Mutations in a minibinder against a bacterial hemoglobin

The target is hemoglobin from Pseudomonadota, or possibly one domain of it: MTAVKAGAVPFAGAGMFEAFHGQAGVDGMLDRSVSDPRIAGIFAATDMVRLRRTLKEQFCYLLNGPCAYTGRSMRDAHADIGLQPADMGALVEHLQAAMDEEGVPFHTQNRFLAKLAPMRRDVVTR

The starting minibinder is: MDFDLDGLSNEENAFLRELVKSAIRRHAKLKKDSKLTEEEKIKEMLEELRETMQDFREDYLSQGITEVLIDEGELYDFIKNELEKLKQ

Modelled complex:
């Protein structure tokens, strides 16, 4: 797999993956998001089993864990969702809550969010 | 007031400002009982965010966006203003 498909170049070394205890936060983020009426609709046509798997692959790959990302590019995966800026805000809140619940250090959370933030231009449509 | 990263759209900068505001609020909550002065709080937060902003810049560069600049003076002022808002 190429780094472009996963949306970014992974972190170097083992530190981020160890601090995240692997792929922490994906299940919690998704569970919170599907329960949030503000944004639950963005998942209406989504294969949630596949999404959960490919997000875990993505997080693990970006953290430089022992994973390959088998999903589509960020642009292709999000092309028909109609994701809005406010939807991204809510998704970030849920990821932050999930990382807190998993015990990911605050500094590590901020670095990971910074890794994800540039993907916004491929993920959010108008 | 607001910081801007050159090379990003207004909406992208607004998103980044919201991420930084969230980090400041969450950090201030973690340090609620500290005896740090306001200046020490600002400097601690700037230090906490410096590596994050550097990672952010490097990731945009990897996508071919070459003019992403972070002015630490603007970030310092942004942190100061956000902490003042939390006191009010």
């Amino acid at each position: 797999m190429t780094a472009v498909k996963a949306g970014a170049v992974p972190f170097a070394g083992a530190g981020m993956f160890e601090a995240f205890h692997g792929q922490a936060g994906v299940d919690g983020m998704l569970d919170r998001s599907v329960s949030d009426p503000r944004i639950a609709g963005i998942f209406a046509a989504t294969d949630m089993v596949r999404l959960r798997r490919t997000l875990k692959e993505q997080f693990c790959y970006l953290l430089n864990g022992p994973c390959a990302y088998t999903g589509r590019s960020m642009r292709d995966a999000h092309a028909d969702i109609g994701l809005q800026p406010a939807d991204m805000g809510a998704l970030v809140e849920h990821l932050q809550a999930a990382m807190d619940e998993e015990g990911v250090p605050f500094h590590t959370q901020n670095r990971f969010l910074a890794k994800l933030a540039p993907m916004r231009r491929d993920v959010v449509t108008r | 007031m607001d910081f801007d990263l050159d090379g990003l759209s207004n909406e992208e900068n607004a998103f980044l400002r919201e991420l930084v505001k969230s980090a400041i609020r969450r950090h201030a909550k973690l340090k609620k009982d500290s005896k740090l002065t306001e200046e020490e709080k600002i400097k601690e937060m700037l230090e906490e965010l410096r590596e994050t902003m550097q990672d952010f810049r490097e990731d945009y560069l990897s996508q071919g966006i070459t003019e992403v600049l972070i002015d630490e003076g603007e970030l310092y002022d942004f942190i100061k203003n956000e902490l003042e808002k939390l006191k009010q």

All structures here are computed models of the binder with its target, and the binding outcomes are predictions from them rather than measurements.

The first variant carries the binder mutations E11L and S22A in helix 1, where E11 grazes target R120 and S22 hydrogen bonds to target Q96. Relative to the starting sequence, the pair is predicted to disfavor complex formation. No reliable pose emerges. Alanine cannot form the serine's hydrogen bond, which may contribute.

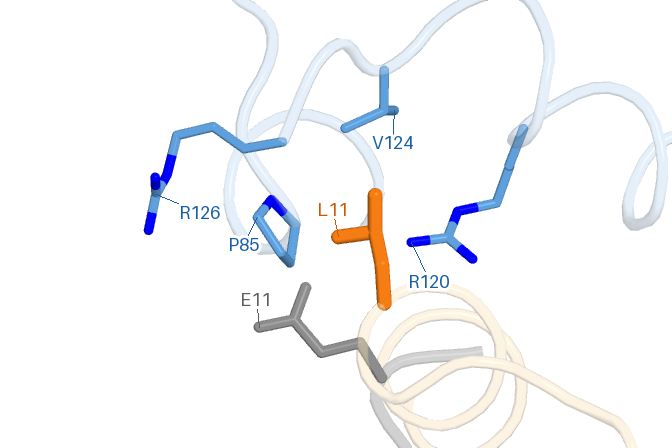
E11L near target P85, R120, V124 and R126, with the old side chain gray, the new one orange and target residues blue. In every panel, a dashed line is a polar contact in that particular model; the text goes by what most predictions agree on, which may be fewer bonds.

The next variant combines E12D, E48F and Q63A. E12 forms a salt bridge with target R121, E48 contacts target F106 and hydrogen bonds to H107, and Q63 meets target P118 and the G7 backbone. The modeled binder may well bind less avidly. It cannot be placed with confidence, perhaps because several polar contacts are disturbed together.

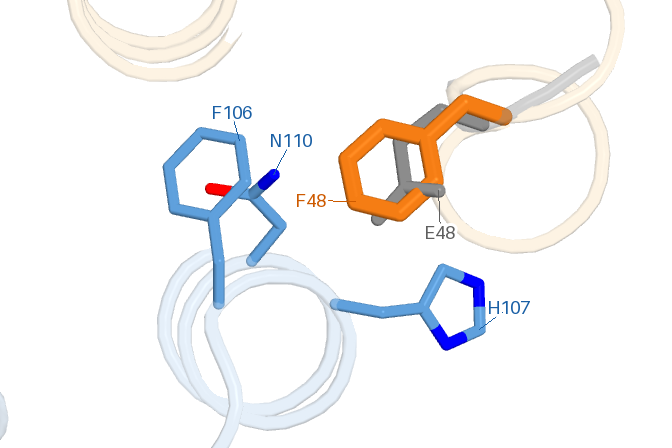
E48F beside target F106, H107 and N110.

Y60F and Q63E alter two helix 2 residues that rest against target P118. Computation predicts weaker binding, and the pose is uncertain. Glutamate lacks glutamine's hydrogen bond donor, which could cost the link to the target G7 backbone.

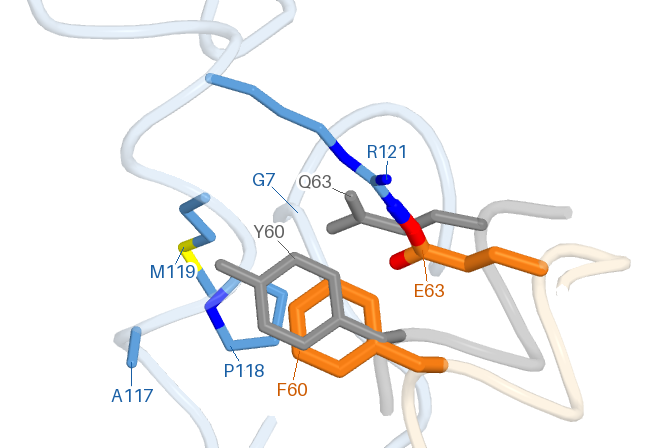
Q63E and Y60F with target G7, A117, P118, M119 and R121.

M45I changes a helix 2 residue with no steady target contact. It seems to diminish predicted affinity. The model settles on no clear pose, and the contacts do not explain why.

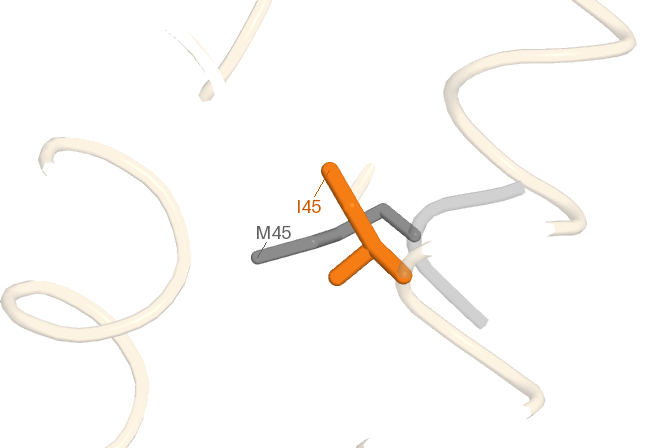
M45I, with no target residue close enough to draw.

F15R, E51Y and Y60M are made together. F15 sits among target M88, V92, A117 and R120, E51 engages target H107 and R111, and Y60 meets target P118. The variant is likely a looser binder by prediction, with no dependable pose. Placing a charge in the largely nonpolar site of F15 is one plausible cause.

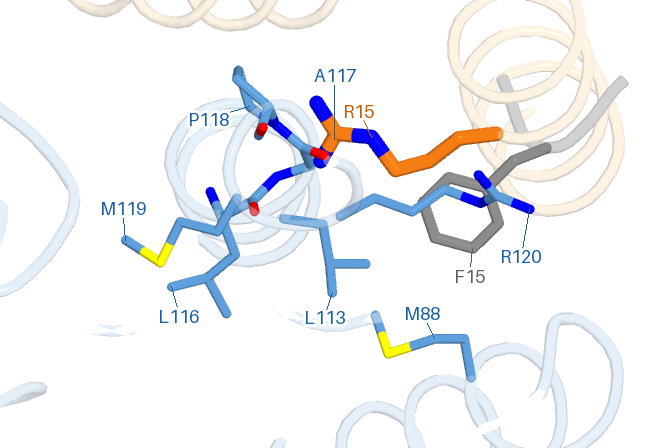
F15R laid onto the earlier pose, near target M88, L113, L116, A117 and R120.

R26Q replaces a helix 1 arginine that pairs with target D100, hydrogen bonds to Q109 and lies against Q96 and F106. Relative to the still unchanged parent sequence, it seems to disfavor complex formation in the model. The pose is unresolved, suggesting that this arrangement relies on the arginine's charge or reach.

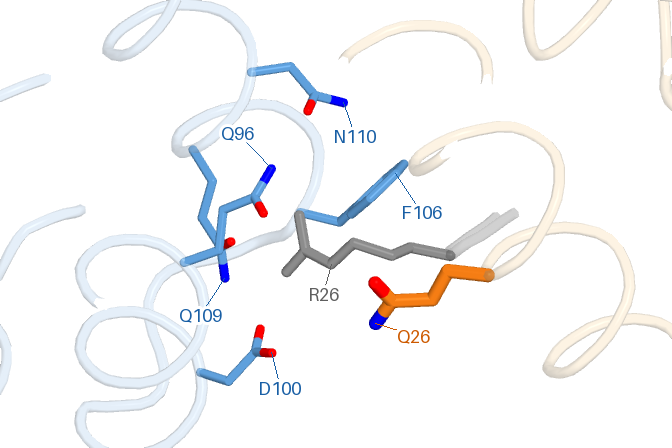
R26Q laid onto the earlier pose, with target Q96, D100, F106, Q109 and N110.

A23Q, Y60F and S62D come next. A23 lightly contacts target F106 and N110, Y60 rests on target P118, and S62 brushes target V9. With these mutations, the binder is predicted to bind far more avidly, and the variant becomes the parent sequence. Q23 now packs against target N110, which binder T52 leaves, while F60 keeps target P118 and D62 meets target V9. Binder Q63 loses its bond to target G7. The larger residues at 23 and 62 may fill gaps, although no single mutation can be credited.

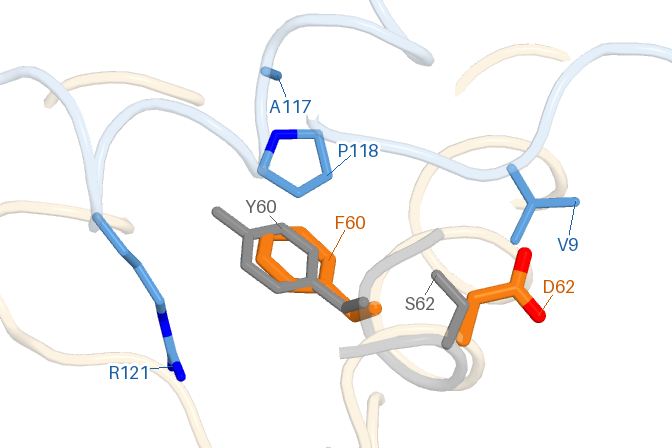
Y60F and S62D with target V9, A117, P118 and R121.

E12D, now alone, shortens the helix 1 acid paired with target R121. It is predicted to weaken binding greatly. D12 keeps that salt bridge and adds another to target R120, so the contacts do not account for the loss. Aspartate's lower helix propensity is one possibility.

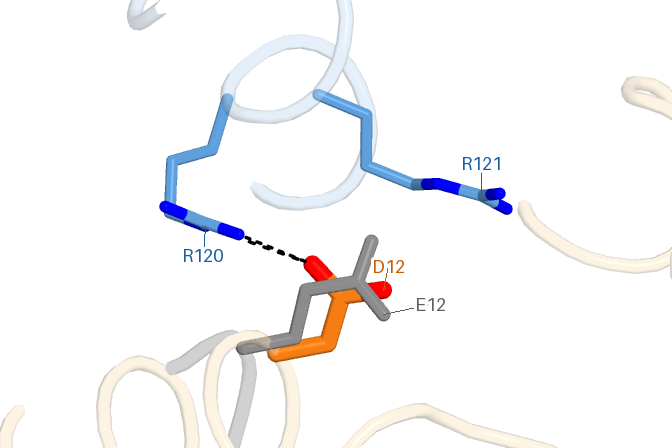
E12D with target R120 and R121.

D55E lengthens the helix 2 acid paired with target R111. It seems to diminish computed affinity. E55 pairs with target K115 instead and lies against F11 and A114, so the extra length may carry its charge into less suitable, partly nonpolar surroundings.

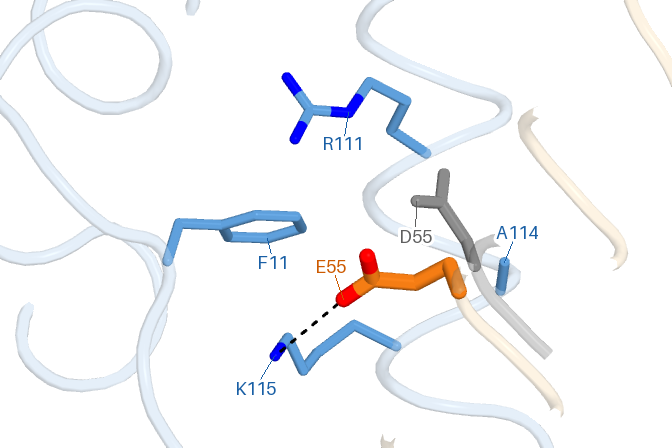
D55E with target F11, R111, A114 and K115.

L19N, F60L and D62N change residues that touch target L113, P118 and V9, respectively. Together they are expected to make a much looser binder than the parent sequence. No trustworthy pose results. A polar amide may be a poor partner for target L113, but its effect is not isolated.

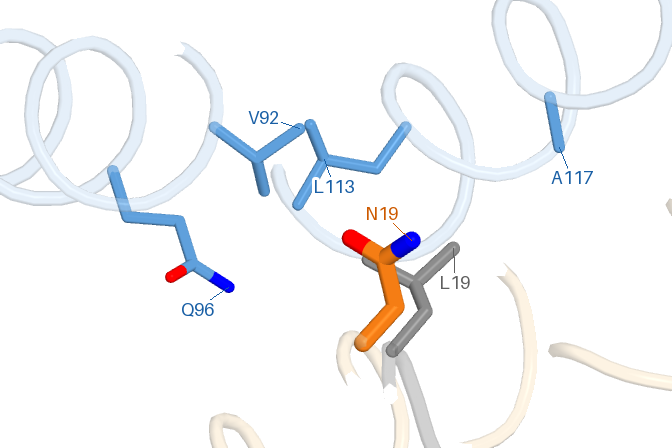
L19N with target V92, Q96, L113 and A117.

D59V replaces a helix 2 aspartate that forms a salt bridge with target K115. Relative to the parent sequence, it seems to favor complex formation in the model and is carried forward. V59 lies against target F11, R111 and A114, and the pose shifts. Binder L16 gains target A117, E18 gains target G89, and Q23 moves from target N110 to F106, while binder R26 leaves target Q96 and F106. A compact nonpolar side chain apparently suits this patch and lets the binder reseat.

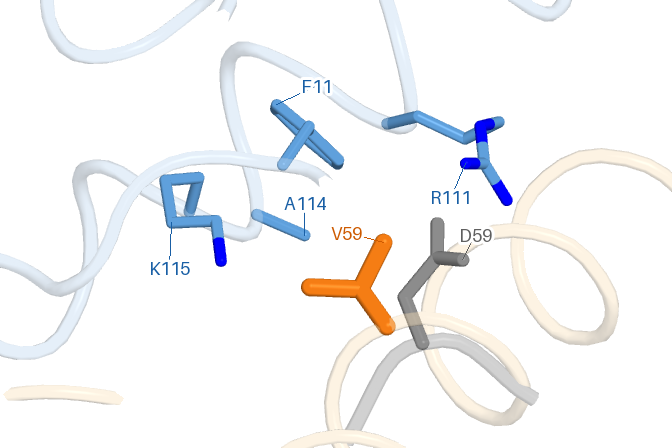
D59V, with the old binder laid onto the new pose, near target F11, R111, A114 and K115.

F15I is paired with D55E. F15 now nestles among target M88, V92, L113, L116, A117 and R120, and D55 hydrogen bonds to target H107 and N110. The modeled variant may well bind far less avidly. I15 retains only target A117, and E55 touches target H107 without those hydrogen bonds. Both the smaller hydrophobic group and the longer acid could contribute.

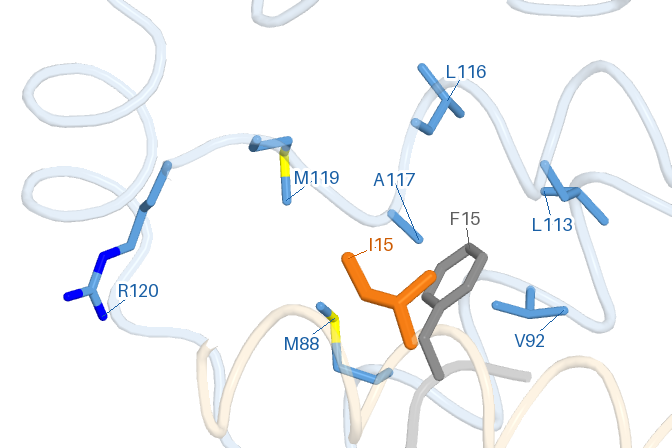
F15I among target M88, V92, L113, L116, A117 and R120.

V59E puts an acid in place of the valine contacting target F11, R111 and A114. Computation predicts much weaker binding. E59 forms a salt bridge with target K115, the pose shifts, and binder L16, E18 and L19 lose contacts with target A117, G89 and L113, respectively. Pairing with K115 appears to draw the binder back toward its earlier seating.

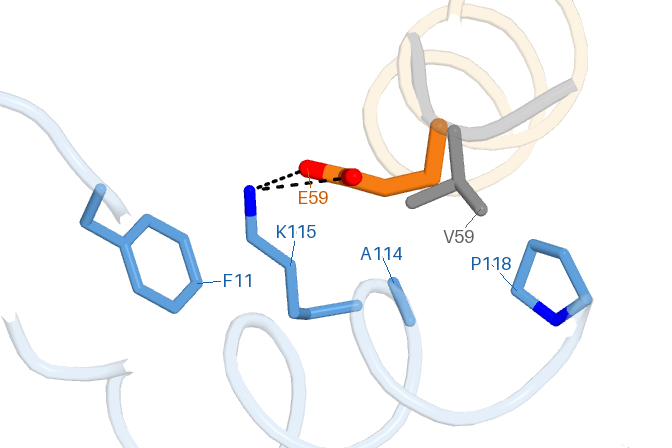
V59E, with the old binder laid onto the new pose, near target F11, A114, K115 and P118.

Another variant joins Q23S, V59Q and Q63A. Q23 rests on target F106, V59 occupies the patch around target A114, and Q63 skims target K115 and P118. The set seems to diminish predicted affinity sharply. S23 hydrogen bonds to target N110, Q59 does so to target K115, and A63 touches target P118. The pose shifts, and binder L16 and E18 again lose their contacts, suggesting that even an uncharged polar residue is unsuitable at 59.

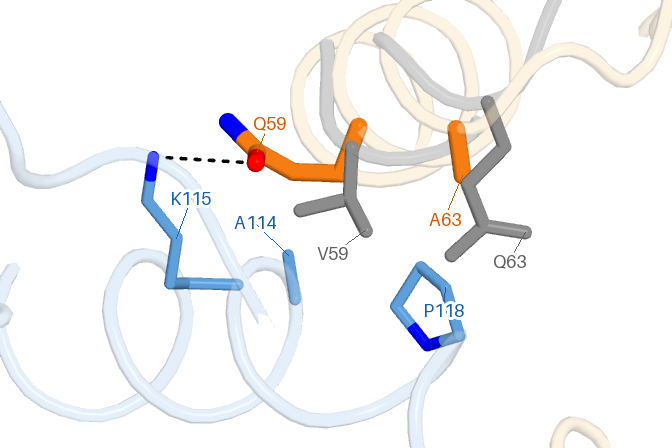
V59Q and Q63A, with the old binder laid onto the new pose, near target A114, K115 and P118.

E11D and R26Q both lie in helix 1, where E11 only grazes target R120 and R121 and R26 pairs with target D100. They likely make a tighter binder by prediction, and both are retained. D11 lies against both target arginines and forms a salt bridge with R120, Q26 hydrogen bonds to target D100, and Q23 gains a hydrogen bond to target N110. R26Q alone fares poorly in the starting sequence, but may cost less now that the arginine has already lost its packing. Alternatively, D11 may outweigh that cost.

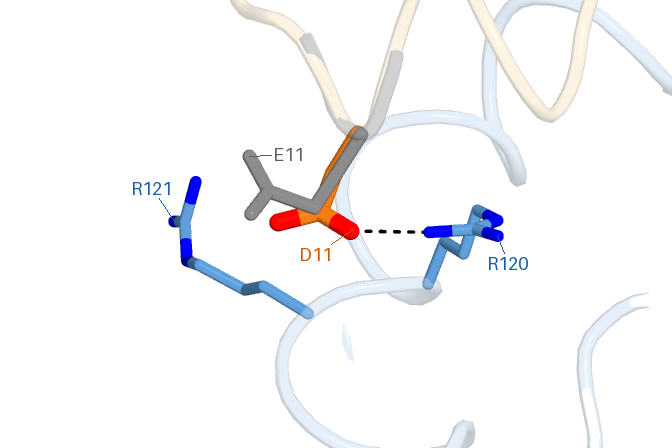
E11D with target R120 and R121.

S22G and V59E replace the serine bonded to target Q96 and the valine against target R111 and A114. Relative to the new parent sequence, they are predicted to disfavor complex formation strongly. No clear pose is found. The result agrees with V59E alone, and glycine may also destabilize helix 1.

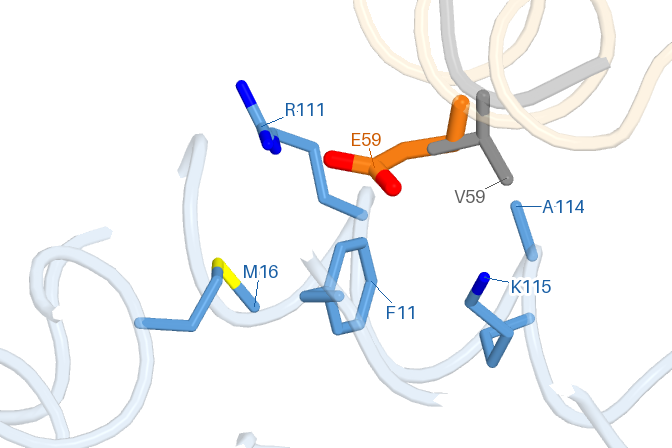
V59E laid onto the earlier pose, with target F11, M16, R111, A114 and K115.

S22N, E51L and F56M alter residues that contact target Q96, H107 and A114, respectively. With them, the modeled binder may well bind far less avidly. N22 keeps the bond to target Q96 and adds E93, M56 touches target N110 and A114, and L51 has no steady contact. Binder F15 loses target R120, L16 loses target A117, and Q23 loses its bond to target N110, so the cost may be spread across both helices.

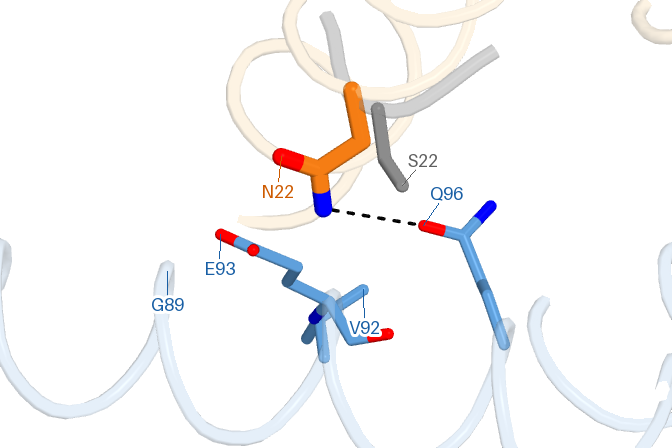
S22N with target G89, V92, E93 and Q96.

The best design carries E11D, A23Q, R26Q, D59V, Y60F and S62D. Its interface is confidently modeled, and it is predicted to bind far better than the starting sequence.

The final sequence is: MDFDLDGLSNDENAFLRELVKSQIRQHAKLKKDSKLTEEEKIKEMLEELRETMQDFREVFLDQGITEVLIDEGELYDFIKNELEKLKQ

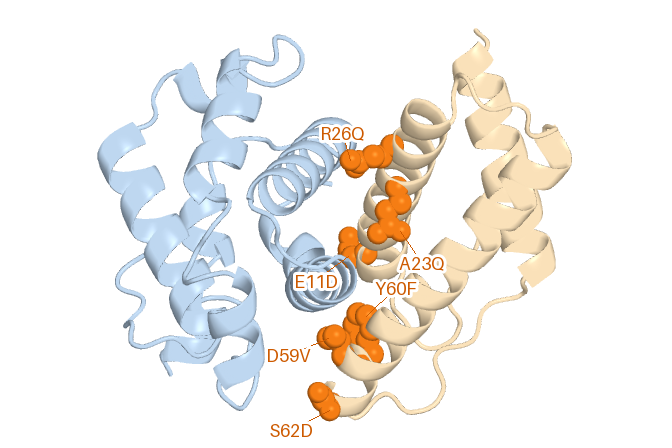
The final complex, with the target pale blue, the binder pale orange and side chains that differ from the start as orange spheres.

Against this target, the predictions favor a nonpolar center with polar contacts around it. On binder helix 1, they favor an aromatic ring at 15, in the site lined by target M88, V92, L113, L116 and A117, supported by leucines at 16 and 19. On helix 2, the best design sets F56 and a compact nonpolar residue at 59 against target A114. Valine at 59 is the only gain isolated by a single mutation.

Around that center, the favored design pairs binder D11 with target R120, and hydrogen bonds S22 to target Q96, Q26 to target D100, and Q23, T52 and D55 to target N110. Acid length matters, with glutamate preferred at 12 and aspartate at 55. The predictions argue against polar residues at 59 that reach for target K115 and, less certainly because those mutations come in groups, against a charged or smaller residue at 15 or a polar one at 19. An added salt bridge does not ensure better predicted binding, and a mutation that fails in one pose can belong to an improvement in another.